# Substitutions in a minibinder against an RPAP3-like protein

The surface this binder covers is made of several helices and a loop, with exposed hydrophobic side chains lying among charged ones. It belongs to an RNA-polymerase II-associated protein 3-like C-terminal domain-containing protein from Strongyloidea. All structures and binding effects here are computed estimates, and none has been measured.

Target sequence, possibly a single domain: MEAQSSEDAAVPNEVTQFRVPTTLRQFSKDYRELERLPPENFAKYFLSIPTTIYSSLFGELMETEMVSRLIRGLIKLLESSSVTAAEVSECLLHLADVPRFELLVMFLGDDEKKDLASICLHLTESDAVFIREKYHLEDE

Starting 85-residue binder: GPEAIVARARRVAAAGAERGDPDGVIEHVDASIRVLDKELLAAMKRLHALRRSGDGDREEERRLERRVAYLAPLVKVLLRLLRDA

Structure prediction before any mutation:
Amino acid sequence: MEAQSSEDAAVPNEVTQFRVPTTLRQFSKDYRELERLPPENFAKYFLSIPTTIYSSLFGELMETEMVSRLIRGLIKLLESSSVTAAEVSECLLHLADVPRFELLVMFLGDDEKKDLASICLHLTESDAVFIREKYHLEDE
Amino acid sequence: GPEAIVARARRVAAAGAERGDPDGVIEHVDASIRVLDKELLAAMKRLHALRRSGDGDREEERRLERRVAYLAPLVKVLLRLLRDA
Repeated sequence: MEAQSSEDAAVPNEVTQFRVPTTLRQFSKDYRELERLPPENFAKYFLSIPTTIYSSLFGELMETEMVSRLIRGLIKLLESSSVTAAEVSECLLHLADVPRFELLVMFLGDDEKKDLASICLHLTESDAVFIREKYHLEDE
Repeated sequence: GPEAIVARARRVAAAGAERGDPDGVIEHVDASIRVLDKELLAAMKRLHALRRSGDGDREEERRLERRVAYLAPLVKVLLRLLRDA
């Protein structure tokens, strides 16, 4: 009676290869998979995207739910020291260049604002001031 | 108006899915979102300004609240069409 090798069956679920997206369609396709994984996976993927292409890459696709997921993932990565404060600052500041950003921010709820305030505690005071302003955290 | 924009976007998405033309769908739906987002953002900004000023114009505040409640679900439909393209 041969025993099954269960070790091989356990590995594939955590290894999904994501390349830096070059099109809105690729980003959307990747997001469908990433939204089924822990939020830190999406945050890591998102941080791989050059900040200079955010506005052209996303077009009108960005939703508040995606921003919420990014924020949740970024906190986790900061707490585990998996990313630097500078990387997070760069991401959040350039996200403000996305065409829908102003609208997205107006729909952020209390949970997202609390999470952003927590992120700001890891950042330089200069960056934290800009992020609080852009994301309307002063209205709490 | 906003409902006609969404109805047209649904037709474009359906036709594009049948033809295998996702780029055409994305282009059209992006444009539709931009139109409704402009209206939605304008309503949200005016509503926010009214609430902060303490003006007490409850008729206008309620009108703007209804406008937001009307537009937001329509934008959600368009966003879904974009994600599914």

The binder engages the target with its second and third helices. Each step modifies the incumbent, the best design so far, and is compared with it.

## Step 1: D30->V and R83->Q

Together, D30->V and R83->Q likely leave complex formation unaffected. On helix 2, valine rests against target E60 as aspartate does. On helix 3, glutamine gives up arginine's salt bridges to target E35 and E63, but hydrogen-bonds to E63 and touches L61, which may compensate. The start remains the incumbent.

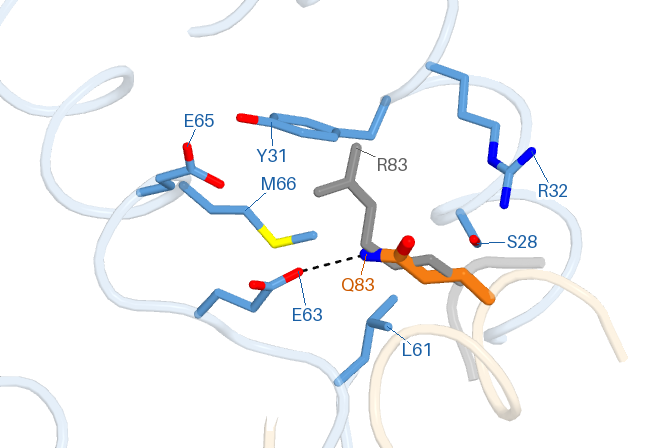
R83->Q near target S28, Y31, L61 and E63, with the old side chain gray, the new one orange and target residues blue. Only one of the repeated predictions is pictured each time, with dashes for its possible hydrogen bonds; a bond that most other predictions lack is treated as absent in the text.

## Step 2: L40->W and L41->K

Should the binder carry L40->W and L41->K, its predicted affinity falls steeply. These helix 2 leucines cover target E102, L103 and F107, and the variant has no reliable docked arrangement. Added bulk or a charge on this mostly greasy patch could be responsible. Both are dropped.

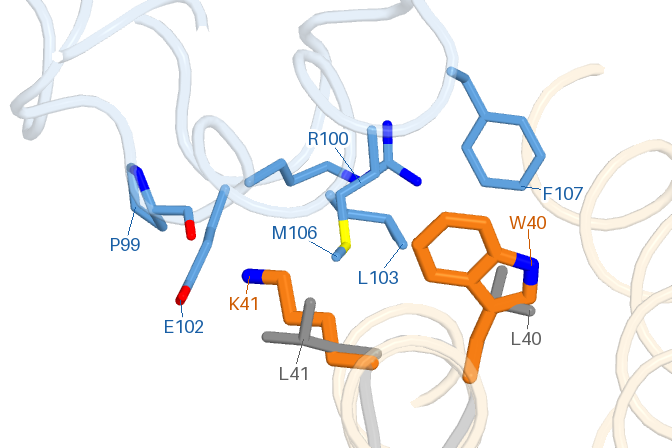
L40->W and L41->K overlaid on the earlier pose, near target E102, L103 and F107.

## Step 3: P22->L and L41->A

P22->L with L41->A: a much worse binder, by prediction. Binder P22 originally touches target R25, while L41 reaches E102 and L103. The variant cannot be placed with confidence. Alanine may leave a gap, though the proline change could also contribute, and neither is kept.

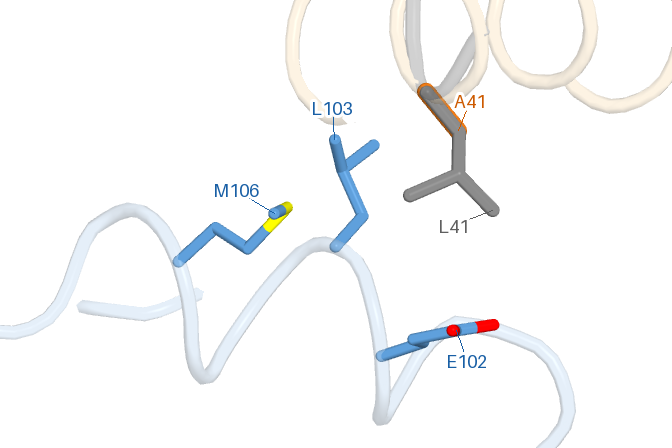
L41->A overlaid on the earlier pose, beside target E102, L103 and M106.

## Step 4: H48->M and A72->V

H48->M with A72->V makes predicted binding stronger. Methionine takes over histidine's contact with target M106, and valine on helix 3 reaches target F107, which alanine does not steadily touch. Binder L41 also picks up M106. Fuller hydrophobic coverage is a plausible reason, though neither substitution is isolated. The pair enters the incumbent.

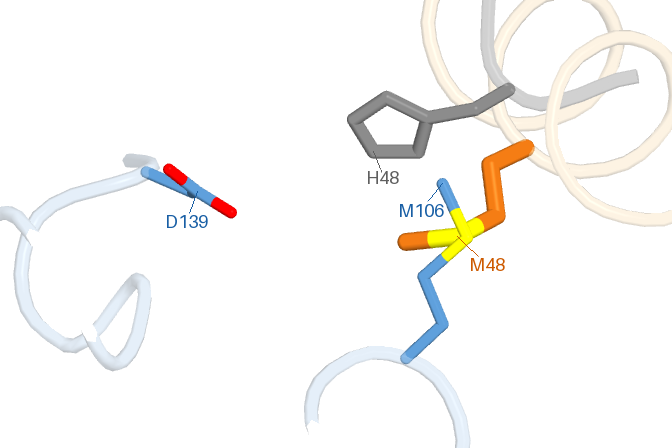
H48->M with target M106 and D139.

## Step 5: L41->V

For the L41->V variant, the modelled strength of binding shrinks sharply. Leucine spans target E102, L103 and M106, whereas valine touches only L103, apparently lacking the reach. Farther off, binder D30 loses its hydrogen bond to the target E60 backbone. Leucine stays.

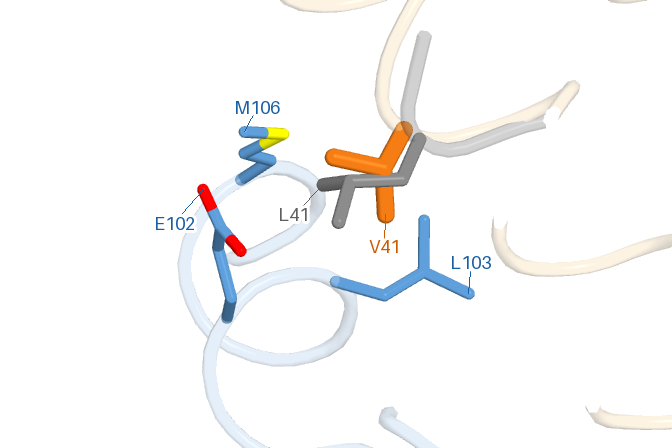
L41->V facing target E102, L103 and M106.

## Step 6: M44->K

The computed binding call for M44->K is a large loss. Methionine on helix 2 lies across target M106 and F107, and with lysine no dependable pose emerges. A charge beside these nonpolar residues may be costly in this particular design, which keeps its methionine.

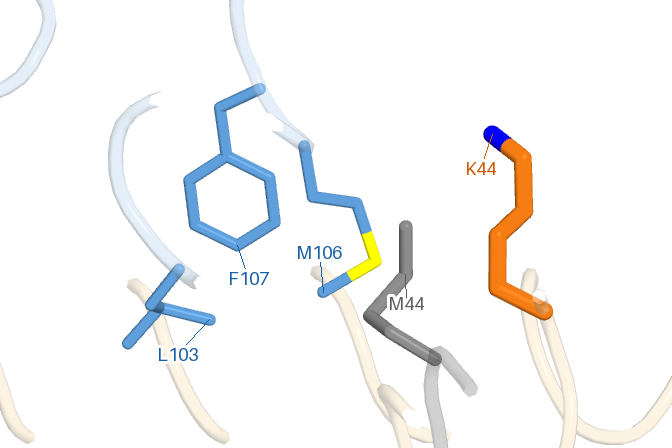
M44->K near target L103, M106 and F107.

## Step 7: V35->E

V35->E likely has no effect on complex formation. Neither side chain at this helix 2 position makes lasting contact with the target, so the new charge presumably has little to act on. The incumbent is unchanged.

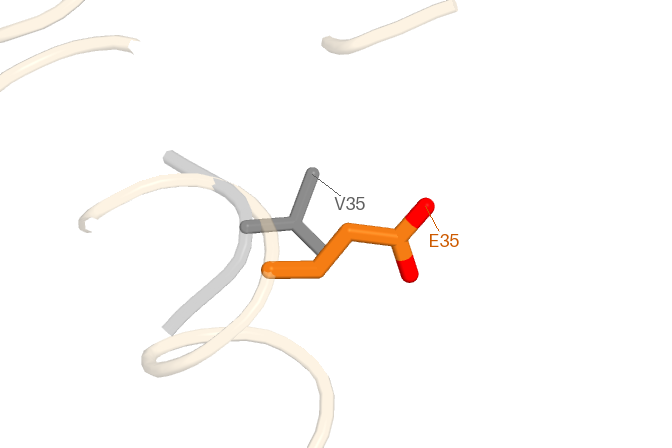
V35->E, with no target residue close enough to draw.

## Step 8: R52->H and D84->P

With R52->H and D84->P, the binder's affinity is expected to fall a long way. Binder position 52 stays clear of the target. Proline trades D84's salt bridge with target R32 for packing against S28 and R32, while binder I26 and L82 lose target L24. Proline may distort the end of helix 3, though it is not tested alone. Both are discarded.

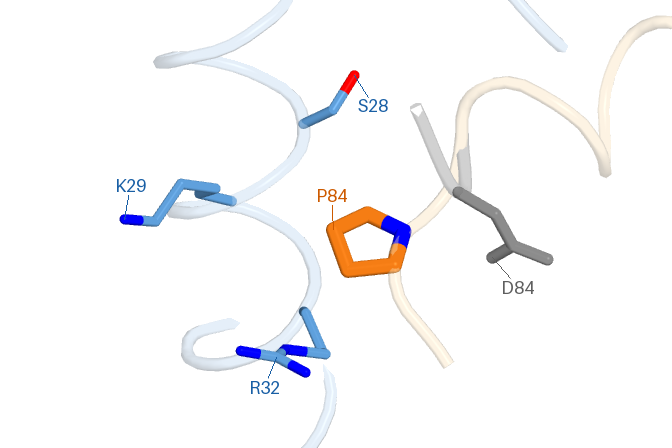
D84->P near target S28, K29 and R32, with the old binder overlaid on the new pose.

## Step 9: L41->F

L41->F: a far weaker predicted binder. Phenylalanine touches target E102, L103 and M106 just as leucine does, but binder K45 loses its salt bridge to E102. Together with the valine result, this suggests that shape matters here as well as hydrophobicity. Leucine is retained.

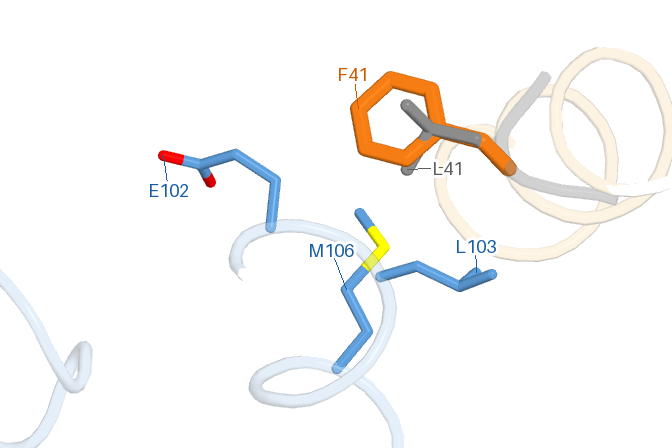
L41->F against target E102, L103 and M106.

## Step 10: V72->Y and V75->H

V72->Y with V75->H makes modelled binding much weaker. In the incumbent, V72 sits against target F107 and V75 only grazes target R100. The variant's placement is uncertain, perhaps because the rings crowd this face of helix 3. Both valines stay.

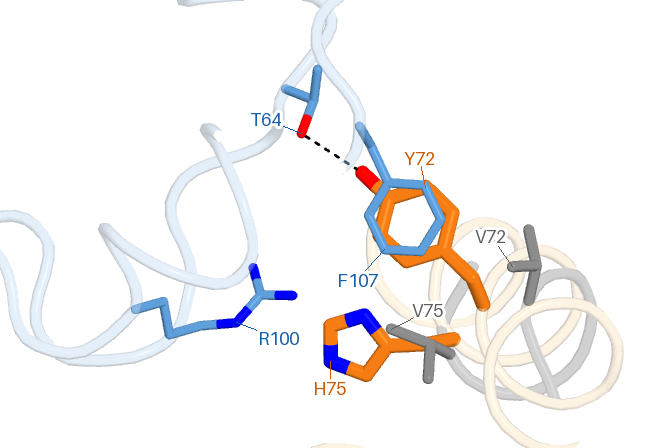
V72->Y and V75->H near target T64, R100 and F107.

## Step 11: L40->Y and L41->W

For the variant with L40->Y and L41->W, predicted binding strength drops heavily. The leucines' fit against target E102, L103, M106 and F107 gives way to no convincing complex. Large aromatics probably exceed the available room, and the pair is rejected.

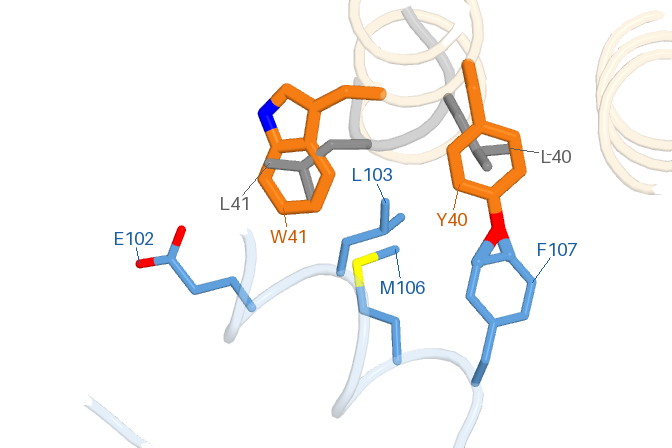
L40->Y and L41->W beside target E102, L103, M106 and F107.

## Step 12: L41->I and R83->K

The predicted call for L41->I with R83->K is a major loss. Isoleucine keeps target E102 and L103 but misses M106. Lysine retains only the E63 salt bridge, giving up arginine's links to target Y31, R32, E35, L61 and M66. Either could matter, though step 1 shows that arginine can be replaced in some settings. Neither is adopted.

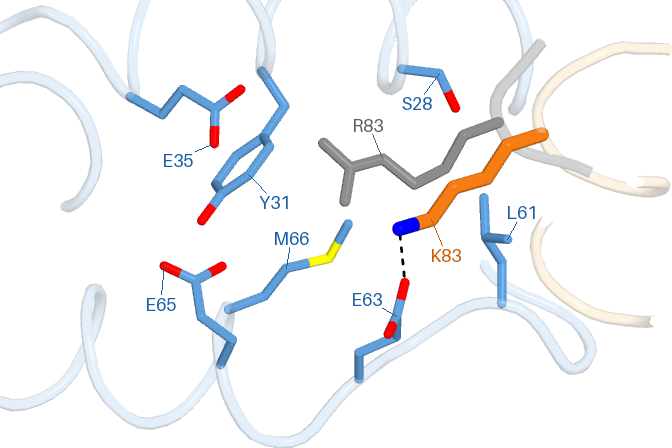
R83->K among target Y31, E35, L61, E63 and M66.

## Step 13: L79->N

L79->N likely favors complex formation. Leucine on helix 3 lies against the charged target residues E63 and R100. Asparagine keeps the E63 contact and hydrogen-bonds to R100, so a small amide seems to suit this polar spot better than a hydrocarbon. It joins the incumbent.

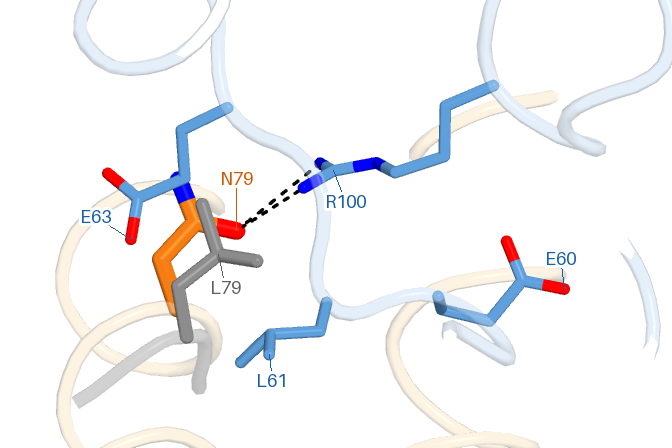
L79->N near target E60, L61, E63 and R100.

## Step 14: D30->Q and M44->K

Should the binder carry D30->Q and M44->K, its computed affinity rises. Glutamine preserves the hydrogen bond to the target E60 backbone while removing a negative charge near that glutamate. Lysine lies on target M106 and F107 as methionine does, presumably through its aliphatic stem. Binder V68 gains F107 and D84 pairs with target R32, while L41 loses M106.

The same lysine fares badly in step 6, without Q30 or N79, so context seems to matter, though the contacts do not show how. Both substitutions are carried forward.

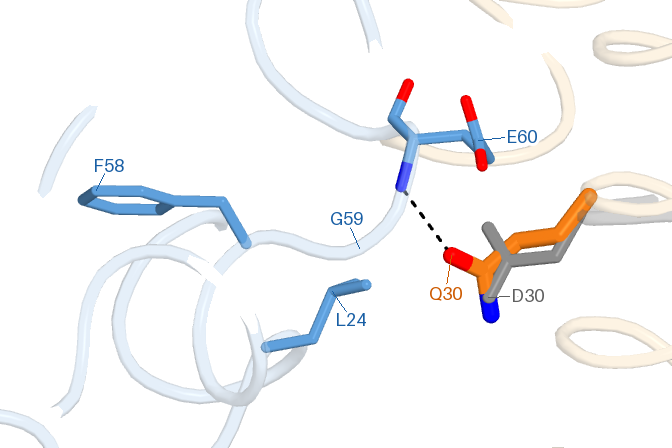
D30->Q beside target L24, F58, G59 and E60.

## Step 15: R34->E and D37->E

R34->E with D37->E: predicted to be a much poorer binder. On helix 2, R34 forms a salt bridge with target E60, and D37 forms one with target R100 despite sitting near E60. No trustworthy pose results. Charge reversal and a longer acid could both bring repulsion from E60, and the incumbent stands.

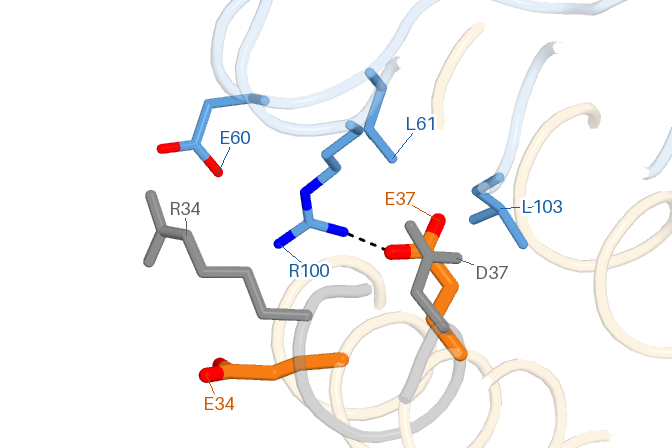
R34->E and D37->E near target E60, L61, R100 and L103.

## Step 16: K45->R

K45->R makes predicted binding no different. Either base pairs with target E102 and leans on M106, so they appear interchangeable. Elsewhere, binder L41 regains M106 and D84 loses its bridge to target R32. Lysine stays.

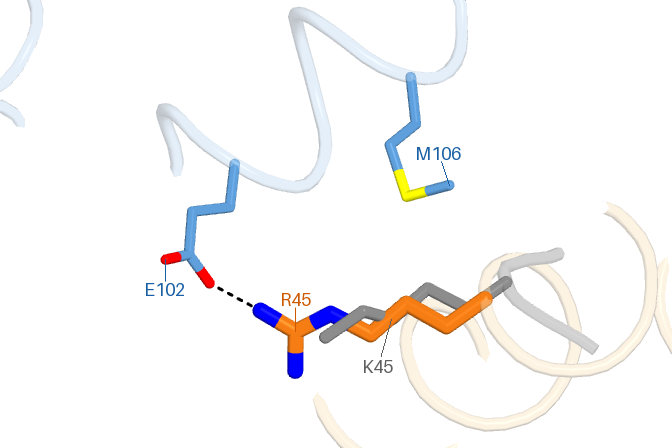
K45->R with target E102 and M106.

## Step 17: D37->T and K44->N

For the variant with D37->T and K44->N, expected binding strength shrinks greatly. Threonine cannot supply the salt bridge to target R100, and asparagine has little hydrocarbon to lay on M106 and F107. With no credible pose, these explanations remain inferences. Neither substitution is kept.

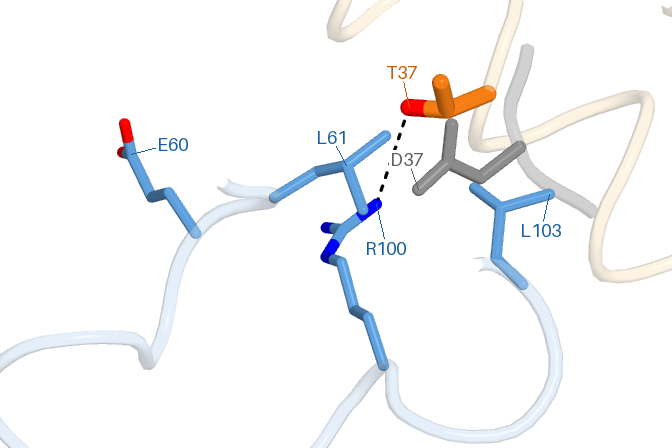
D37->T near target E60, L61, R100 and L103.

## Step 18: R52->A

The modelled binding call for R52->A is no change. Neither residue on helix 2 holds a steady target contact, which points toward the proline as the likelier problem in step 8. Arginine remains.

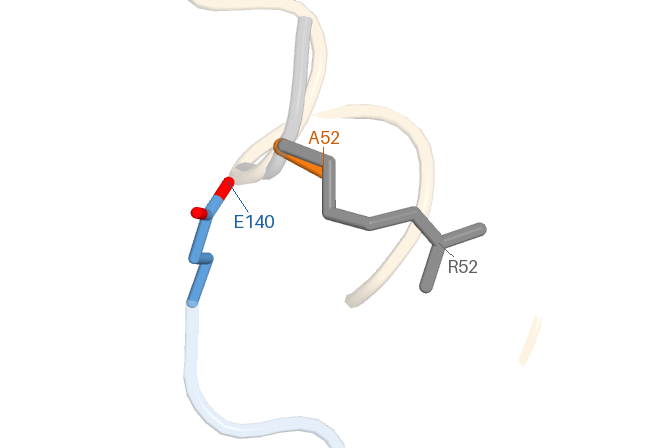
R52->A with target E140.

## The resulting design

The best design is the incumbent from step 14, carrying D30->Q, M44->K, H48->M, A72->V and L79->N. It has a confidently modelled interface and is predicted to bind far better than the start.

Final sequence: GPEAIVARARRVAAAGAERGDPDGVIEHVQASIRVLDKELLAAKKRLMALRRSGDGDREEERRLERRVAYLVPLVKVLNRLLRDA

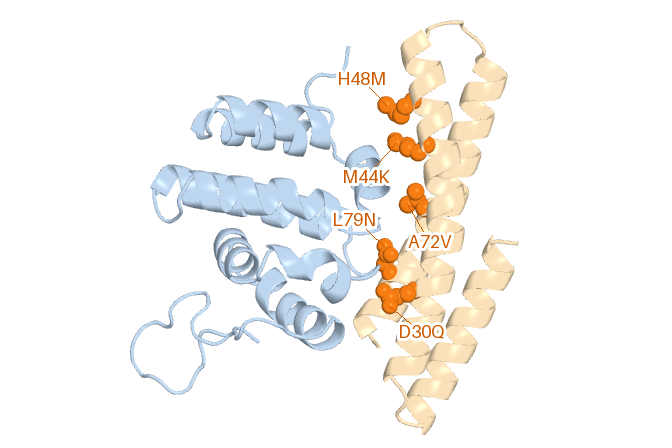
The final complex, with the target pale blue, the binder pale orange and side chains that differ from the start as orange spheres.

## What this target wants

The predictions favor close, moderately sized nonpolar packing on target L103, M106 and F107, supplied by binder L40, L41, M48, V68 and V72. Binder position 41 has the clearest preference for leucine, since valine and phenylalanine each do badly alone. Position 44 seems to need a long side chain, with lysine accepted only in the later design.

Around that patch, the predictions favor polar partners: binder N79 and D37 for target R100, Q30 and R34 for E60, and lysine or arginine at 45 for E102. Binder R83 links to target E35, E63 and E65, though glutamine is tolerated in one pairing. Binder positions 35 and 52 appear to offer little.

The changes to avoid are aromatics at binder positions 40, 41, 72 and 75, an acid at 34, replacement of D37 and proline at 84. Apart from position 41, those warnings rest on paired substitutions, so the individual blame is uncertain.